Substitutions at the interface of a minibinder with PhoU

The target was the bacterial phosphate-specific transport system accessory protein PhoU: MLEEKLNELKKKLIEEASLAENMVKKSIEGLIEKRREILEKVIKEYEPKMNELEIELDELCTNLIALYQPEAGNLRTILMILKMNNDLERIGDLAVNISESALFLIERPLVKPLIDIPRMAEEAIDMLKSAIDSFINKNAELAKSVCEKDIIVDNLRDQILRELITFMSSDPSTIERSIHLIRISRNLERIADLSTNICEDVIFMVEGKVIKHHKDEDQGGG

The starting design was a minibinder of 65 residues: SAALDRLLTMLGKEMAKLFVPELTDDEIEAMSLDDLKALFAQDPENDNYKMYVEIVKFLEKIFNQ

Co-folded model of the target and the binder:
């Protein structure tokens, strides 16, 4: 009975995650292919669907807690799904932000070839996919590998920022377009960060311990 | 460092022209780097203001290593 309801929650979460992933993919596809209709679909059709799914999943989790008063393990699973629900809705919002900047950019000449942003998007989307898979399969090792990939996305963001600052410095007419490209890279980095948050929760759920001692910065400074 | 200050000043002025409609171009061109940093720090919830703050931190980190 409760186990069937938990499986229903997981199926709904996967549906939401698939939509969030598709929103990110379409926001970048619309940018690259200069297709206004794809970008507007992310903003006007997919975002409302994400909001509906977020509300439905929140209500299902809340109702299951109230109705079944689940024991510690099942309660932890429901609370994690609630947290992931919020993270996925935020990823949908980030895809909308990418689409809005893309709508500005597609009507204007490129500052530079779009090579690094699609690569960064590929990495962030793969991290999101793997984060969800790690939750579904209770795979702490996959979750740990996703957390290790965050540095790749951070390095790409820094590379894109340095390059765009060079363009802005040498040609001020590129500043507005470059700011939108920087915003897209920041949103992609935030998607990767949210994916690592999901993975940290999976590791805690599966292994039953906080991984802070491995992730703590050197508290003594130097 | 003088080159960094000139770059951050130029970027700050251009971003203010784009994102701060309350200021005229003449008012913006009169601003020092310290004025521009204070301007964009006023609203940490505004994503456009926050972007300048983040660019400053990024460039200062690179140039001060």
């Amino acid at each position: 009975m409760l186990e069937e309801k938990l499986n229903e929650l997981k199926k709904k979460l996967i549906e939401e995650a698939s939509l969030a992933e598709n929103m990110v993919k379409k926001s970048i596809e619309g940018l690259i292919e200069k297709r206004r209709e794809i970008l507007e679909k992310v903003i006007k059709e997919y975002e409302p669907k994400m909001n509906e799914l977020e509300i439905e999943l929140d209500e299902l989790c809340t109702n299951l807690i109230a109705l079944y008063q689940p024991e510690a393990g099942n309660l932890r699973t429901i609370l994690m799904i609630l947290k992931m629900n919020n993270d996925l809705e935020r990823i949908g919002d980030l895809a909308v932000n990418i689409s809005e900047s893309a709508l500005f950019l597609i009507e204007r000449p490129l500052v530079k070839p779009l090579i690094d942003i699609p690569r960064m998007a590929e990495e962030a989307i793969d991290m999101l996919k793997s984060a969800i898979d790690s939750f579904i399969n209770k795979n702490a090792e996959l979750a740990k590998s996703v957390c290790e990939k965050d540095i790749i996305v951070d390095n790409l963001r820094d590379q894109i920022l340095r390059e765009l600052i060079t363009f802005m410095s040498s040609d001020p007419s590129t500043i507005e377009r470059s700011i939108h490209l920087i915003r897209i890279s920041r949103n992609l980095e935030r998607i990767a960060d949210l994916s690592t948050n999901i993975c940290e929760d999976v590791i805690f759920m599966v292994e039953g311990k906080v991984i802070k001692h491995h992730k703590d910065e050197d508290q003594g400074g130097g | 460092s003088a080159a960094l200050d000139r770059l951050l000043t130029m970027l700050g002025k251009e971003m203010a022209k784009l994102f701060v409609p309350e200021l005229t171009d003449d008012e913006i061109e009169a601003m020092s780097l310290d004025d521009l940093k204070a301007l964009f720090a006023q609203d940490p919830e505004n994503d456009n203001y926050k972007m300048y703050v983040e660019i400053v931190k990024f460039l200062e980190k690179i140039f001060n290593q």

The site was a helical surface of PhoU on which L161, I165, M168, I175, I179 and I182 offered hydrophobic packing, alongside charged residues including D158, R162, E176, R183 and R186. The binder faced it with helices 1 and 4. All structures and binding outcomes described here were computed predictions, and none was measured. Each variant was made from, and compared with, the best design so far, termed the incumbent.

The first variant, E54D, shortened an acidic helix 4 residue that formed a salt bridge with target R186. When it was introduced, predicted binding improved greatly, and the variant became the incumbent. D54 kept the bridge and also packed against R186, binder I55 reached target I182, and binder L7 and L11 shifted to target M168 and I179, respectively. The shorter side chain may have let the helix sit closer without sacrificing the charge pair.

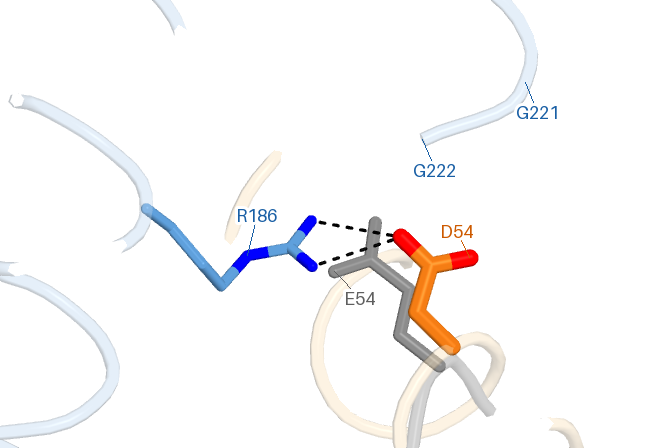
E54D beside target R186, G221 and G222, with the old side chain in gray, the new one in orange and target residues in blue. The close-ups each come from a single predicted structure, whose polar contacts are dashed; some don't hold up in repeat predictions, and the text doesn't count them.

L11V and N48Y replaced a leucine lying against target I179 and an asparagine that grazed target R183. The predicted binding outlook was strongly negative. V11 touched target M168 instead, Y48 packed and hydrogen-bonded with R183, and binder L18 and M51 both left I179. The added hydrogen bond evidently did not offset the cost, which could have come from either substitution.

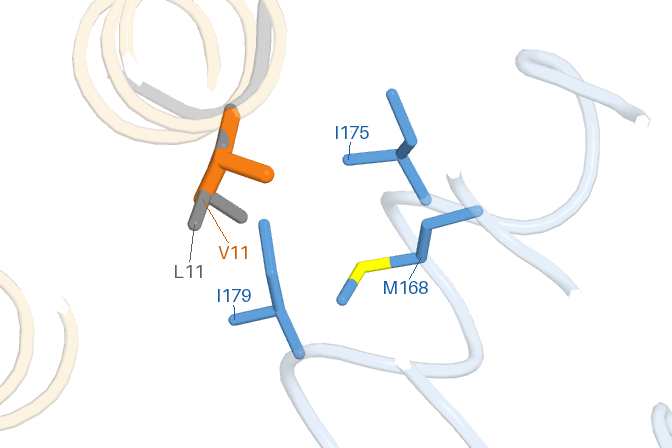
L11V with target M168, I175 and I179.

K50L and D54A removed opposite charges near target R186: a lysine that would repel it and the aspartate paired with it. This variant was predicted to be a far weaker binder than the incumbent. It could not be placed reliably on PhoU, so no new contacts could be read. Loss of the D54 salt bridge was a plausible cause, although it was not isolated.

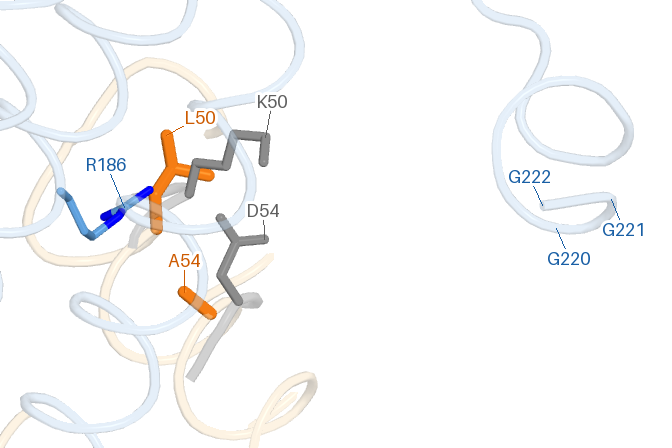
K50L and D54A with target R186, G220, G221 and G222.

F58M exchanged a helix 4 ring that rested on target D158, L161, R162 and I165 for a flexible chain. With this substitution, modelled binding declined sharply. M58 retained the other contacts but did not reach I165, suggesting that methionine covered the patch less well in this background.

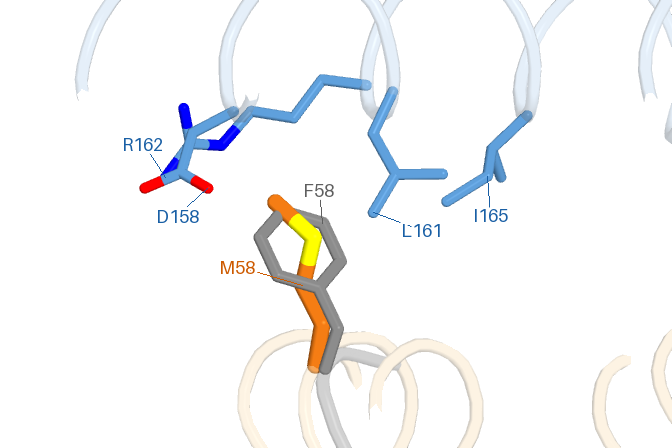
F58M with target D158, L161, R162 and I165.

D47S and D54S neutralized the aspartates paired with target R190 and R186, respectively. The computed outlook was much poorer than the incumbent's. Neither serine held a stable contact, and the binder adopted a different pose. The acidic groups had probably helped to fix helix 4 against the arginines.

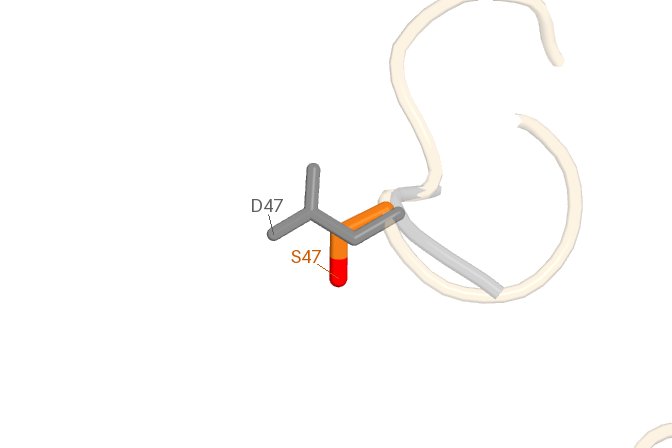
D47S, with the old binder superimposed on the new pose and no target residue near enough to draw.

K50R kept a positive charge near target R186, while I55Y enlarged a residue in contact with target I182. The resulting variant was expected to bind far more weakly. No dependable bound arrangement emerged to explain this, though a tyrosine could have crowded the space that isoleucine occupied.

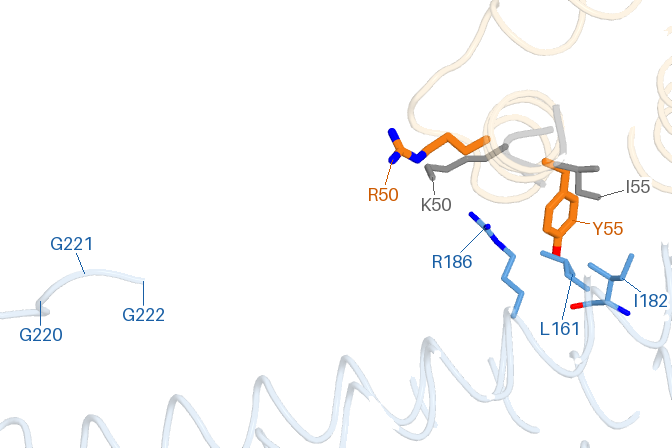
I55Y and K50R with target L161, I182, R186, G220, G221 and G222.

N48D and M51N altered the asparagine at the edge of target R183 and a methionine spread across target I179, I182, R183 and R186. When both were introduced, predicted binding declined. D48 formed a salt bridge with R183, but N51 touched only R186. The lost hydrophobic coverage seemed to outweigh the new charge pair.

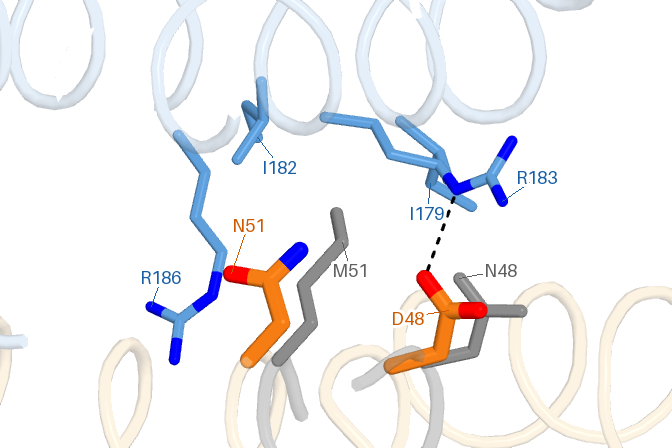
M51N and N48D with target I179, I182, R183 and R186.

F58L removed the ring from target D158, L161, R162 and I165, and I62Y replaced a residue that only brushed R162. The outlook for binding was predicted to be strongly unfavorable. L58 reached L161 alone, and Y62 remained marginal to R162. An aromatic group one turn along the helix apparently could not make up for reduced packing at position 58.

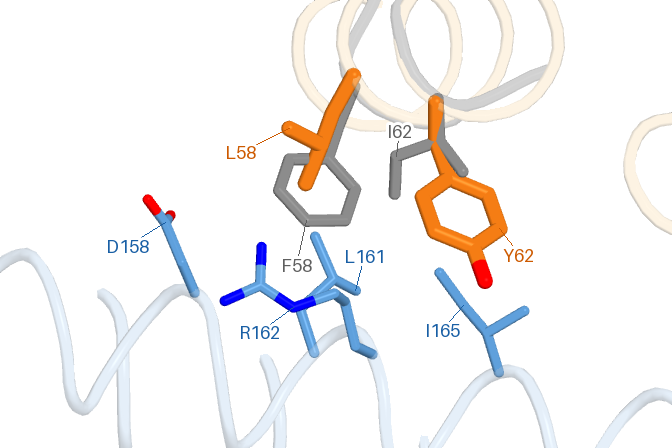
F58L and I62Y with target D158, L161, R162 and I165.

L11I and E14T lay in helix 1, where the leucine touched target I179 and the glutamate lay against target I175, close to the like charge of E176. This variant was predicted to be a stronger binder and became the incumbent, adding both substitutions to E54D. I11 met target M168, T14 packed against I175, E176 and I179, and binder L7 regained target S169. Binder L18 and M51 left I179, as they had in the L11V variant, so those losses alone did not decide either result. Threonine may have relieved the repulsion while covering I179, but its effect was not separated from that of L11I.

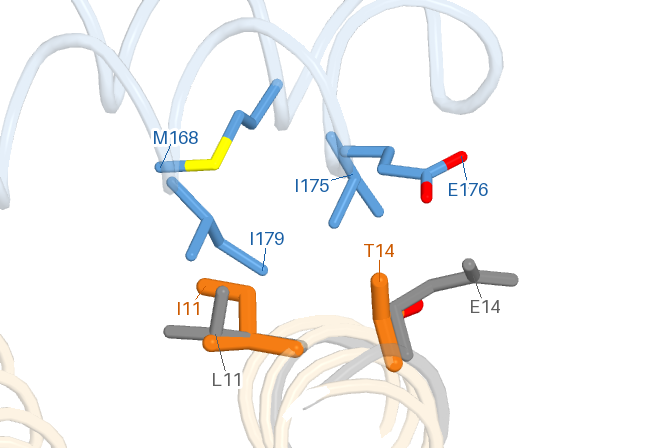
E14T and L11I with target M168, I175, E176 and I179.

F58M was next combined with L59A, changing the ring on target D158, L161, R162 and I165 together with the adjacent leucine on I165. When the pair was introduced, modelled binding improved, and both substitutions were carried forward. M58 now touched L161, R162 and I165, and A59 stayed on I165. Binder I11, F19 and I62 gained target I175, R183 and I165, respectively. Since F58M alone had fared badly, the smaller neighbor may have let methionine settle onto I165, although helix 1 had also changed in the meantime.

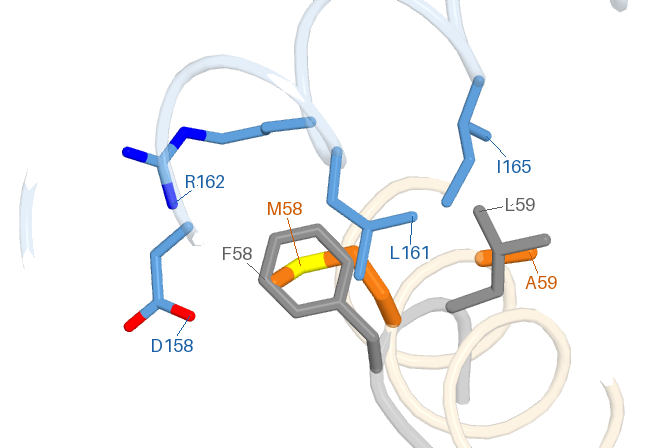
F58M and L59A with target D158, L161, R162 and I165.

I11F enlarged the residue on target M168 and I175, and L18N placed an amide where leucine met target E176. The computed outlook was strongly negative. Yet F11 extended to target I179 and I182, N18 hydrogen-bonded to E176, and binder M51 regained I179, while binder F63 lost target S169. These contacts did not readily explain so large a decline.

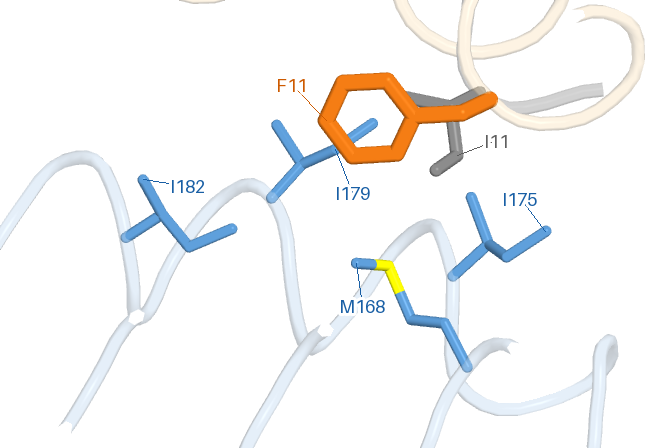
I11F with target M168, I175, I179 and I182.

L7T and L18R replaced helix 1 leucines, the former on target M168 and S169 and the latter on target E176. The variant was a weaker binder than the incumbent in the prediction. R18 formed a salt bridge with E176 and both packed and hydrogen-bonded with target H180, while binder M58 gained target D158. However, T7 kept only S169, and binder F19 left target I179. Polar gains again appeared insufficient to repay hydrophobic losses.

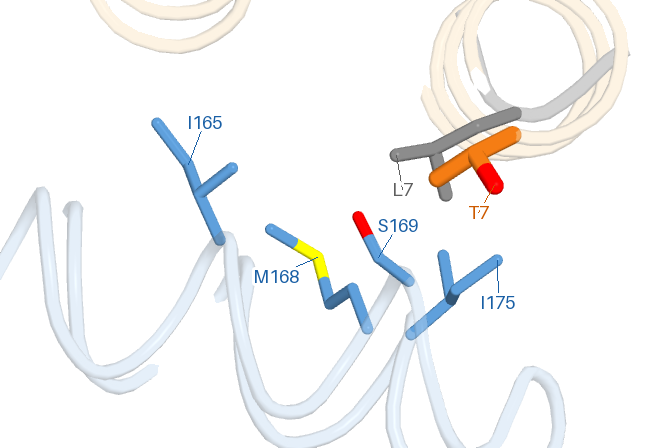
L7T with target I165, M168, S169 and I175.

F63A removed a ring near the binder's C terminus that touched target S169. On its introduction, predicted binding held roughly steady, and the incumbent was retained. A63 made no lasting contact, which implied that this peripheral packing contributed little.

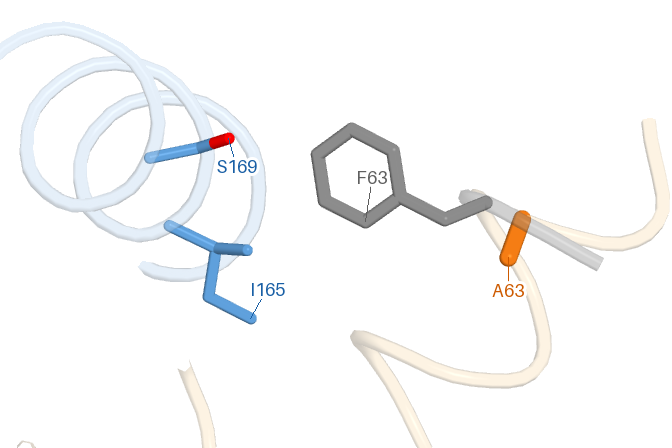
F63A with target I165 and S169.

K50D reversed the charge of the lysine beside target R186. The modelled outlook was essentially neutral, and the substitution was not kept. D50 paired with R186, and binder D47 gained a bridge to target R190. With binder D47 and D54 already engaging R186, a further carboxylate may have added little beyond its desolvation cost.

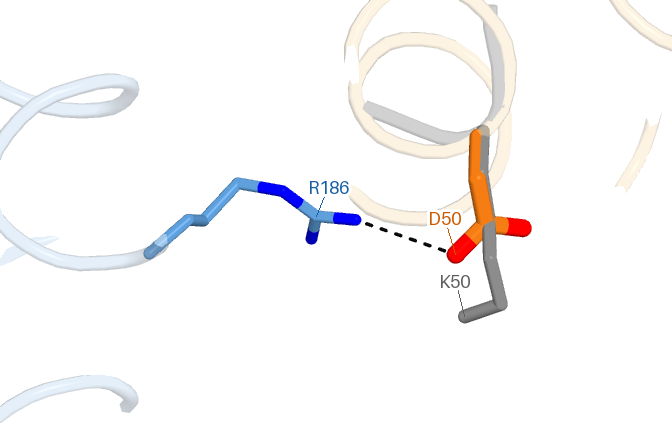
K50D with target R186.

L4A trimmed a helix 1 leucine that had no persistent contact with PhoU. This variant was predicted to bind about as well as the incumbent, which stayed in place. A4 was likewise out of contact, and target I165 gained binder F63 as a partner while losing A59. Position 4 seemed to lie outside the working interface.

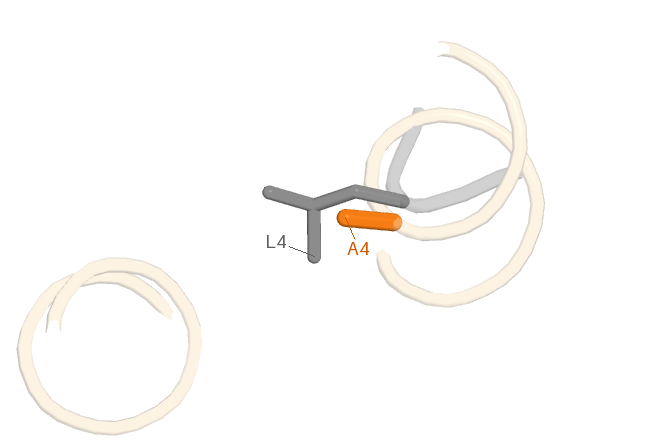
L4A, with no target residue close enough to be shown.

M10K put a charge where methionine lay on target P172 and I175, and A59L restored the original leucine at a position touching target I165. When these were introduced, computed binding declined. K10 kept only I175. L59 still met I165, but binder I55 lost target I182, and binder I62 lost target R162 and I165. This fitted the idea that bulk at position 59 held helix 4 away, though M10K could also have been responsible.

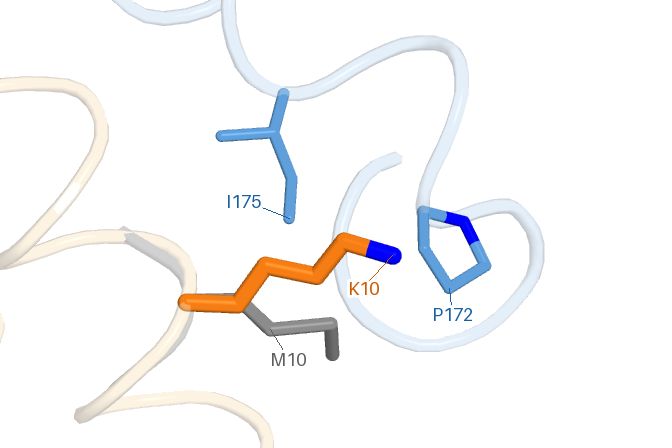
M10K with target P172 and I175.

I11W and M51D changed the isoleucine on target M168 and I175 and the methionine on target I182, R183 and R186. The predicted outlook was negative. W11 added target I165 and S169, while D51 bridged to target R157 and R186 and packed against I182 and R186. Binder D47 moved its salt bridge from R186 to target R190, and binder N48 hydrogen-bonded to R183, but binder L7 and M10 lost target M168 and P172, respectively. The tryptophan may have displaced its neighbors, or a charge beside I182 may have been costly to bury.

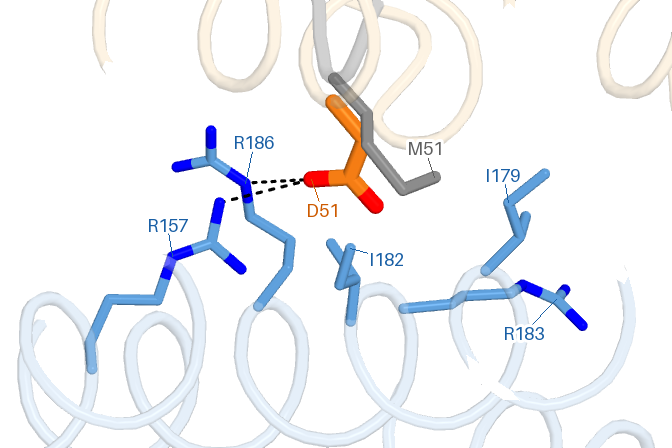
M51D with target R157, I179, I182, R183 and R186.

The best design overall carried L11I, E14T, E54D, F58M and L59A. Its interface was modelled with confidence, and it was predicted to bind far better than the starting design. Its sequence was: SAALDRLLTMIGKTMAKLFVPELTDDEIEAMSLDDLKALFAQDPENDNYKMYVDIVKMAEKIFNQ

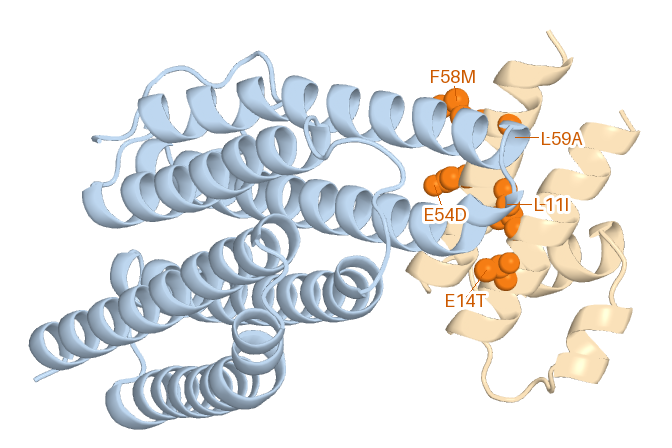
The whole final complex, with the target in pale blue, the binder in pale orange and side chains differing from the start as orange spheres.

Taken together, the predictions favored hydrophobic coverage of PhoU from L161 to I182, combined with a short acidic side chain facing target R186. Aspartate at binder position 54 was the only gain traced to a single substitution. Elsewhere on helix 4, the preferred design kept aspartate at 47, methionine at 51 and isoleucine at 55 and 62. Position 58 appeared to need a hydrophobic side chain that reached target I165, either phenylalanine beside L59 or, in the best design, methionine beside A59. On helix 1, the predictions favored nonpolar L7, M10, I11 and L18, with a small, uncharged threonine at 14 near target E176.

They disfavored removing the acid at binder position 54, placing polar residues at 7, 10, 18 or 51, and introducing aromatic bulk at 11 or 55, although all of this evidence came from paired substitutions. Trimming position 4 or 63, or reversing the charge at 50, made little difference. Extra salt bridges and hydrogen bonds brought no predicted benefit in variants that also gave up hydrophobic packing.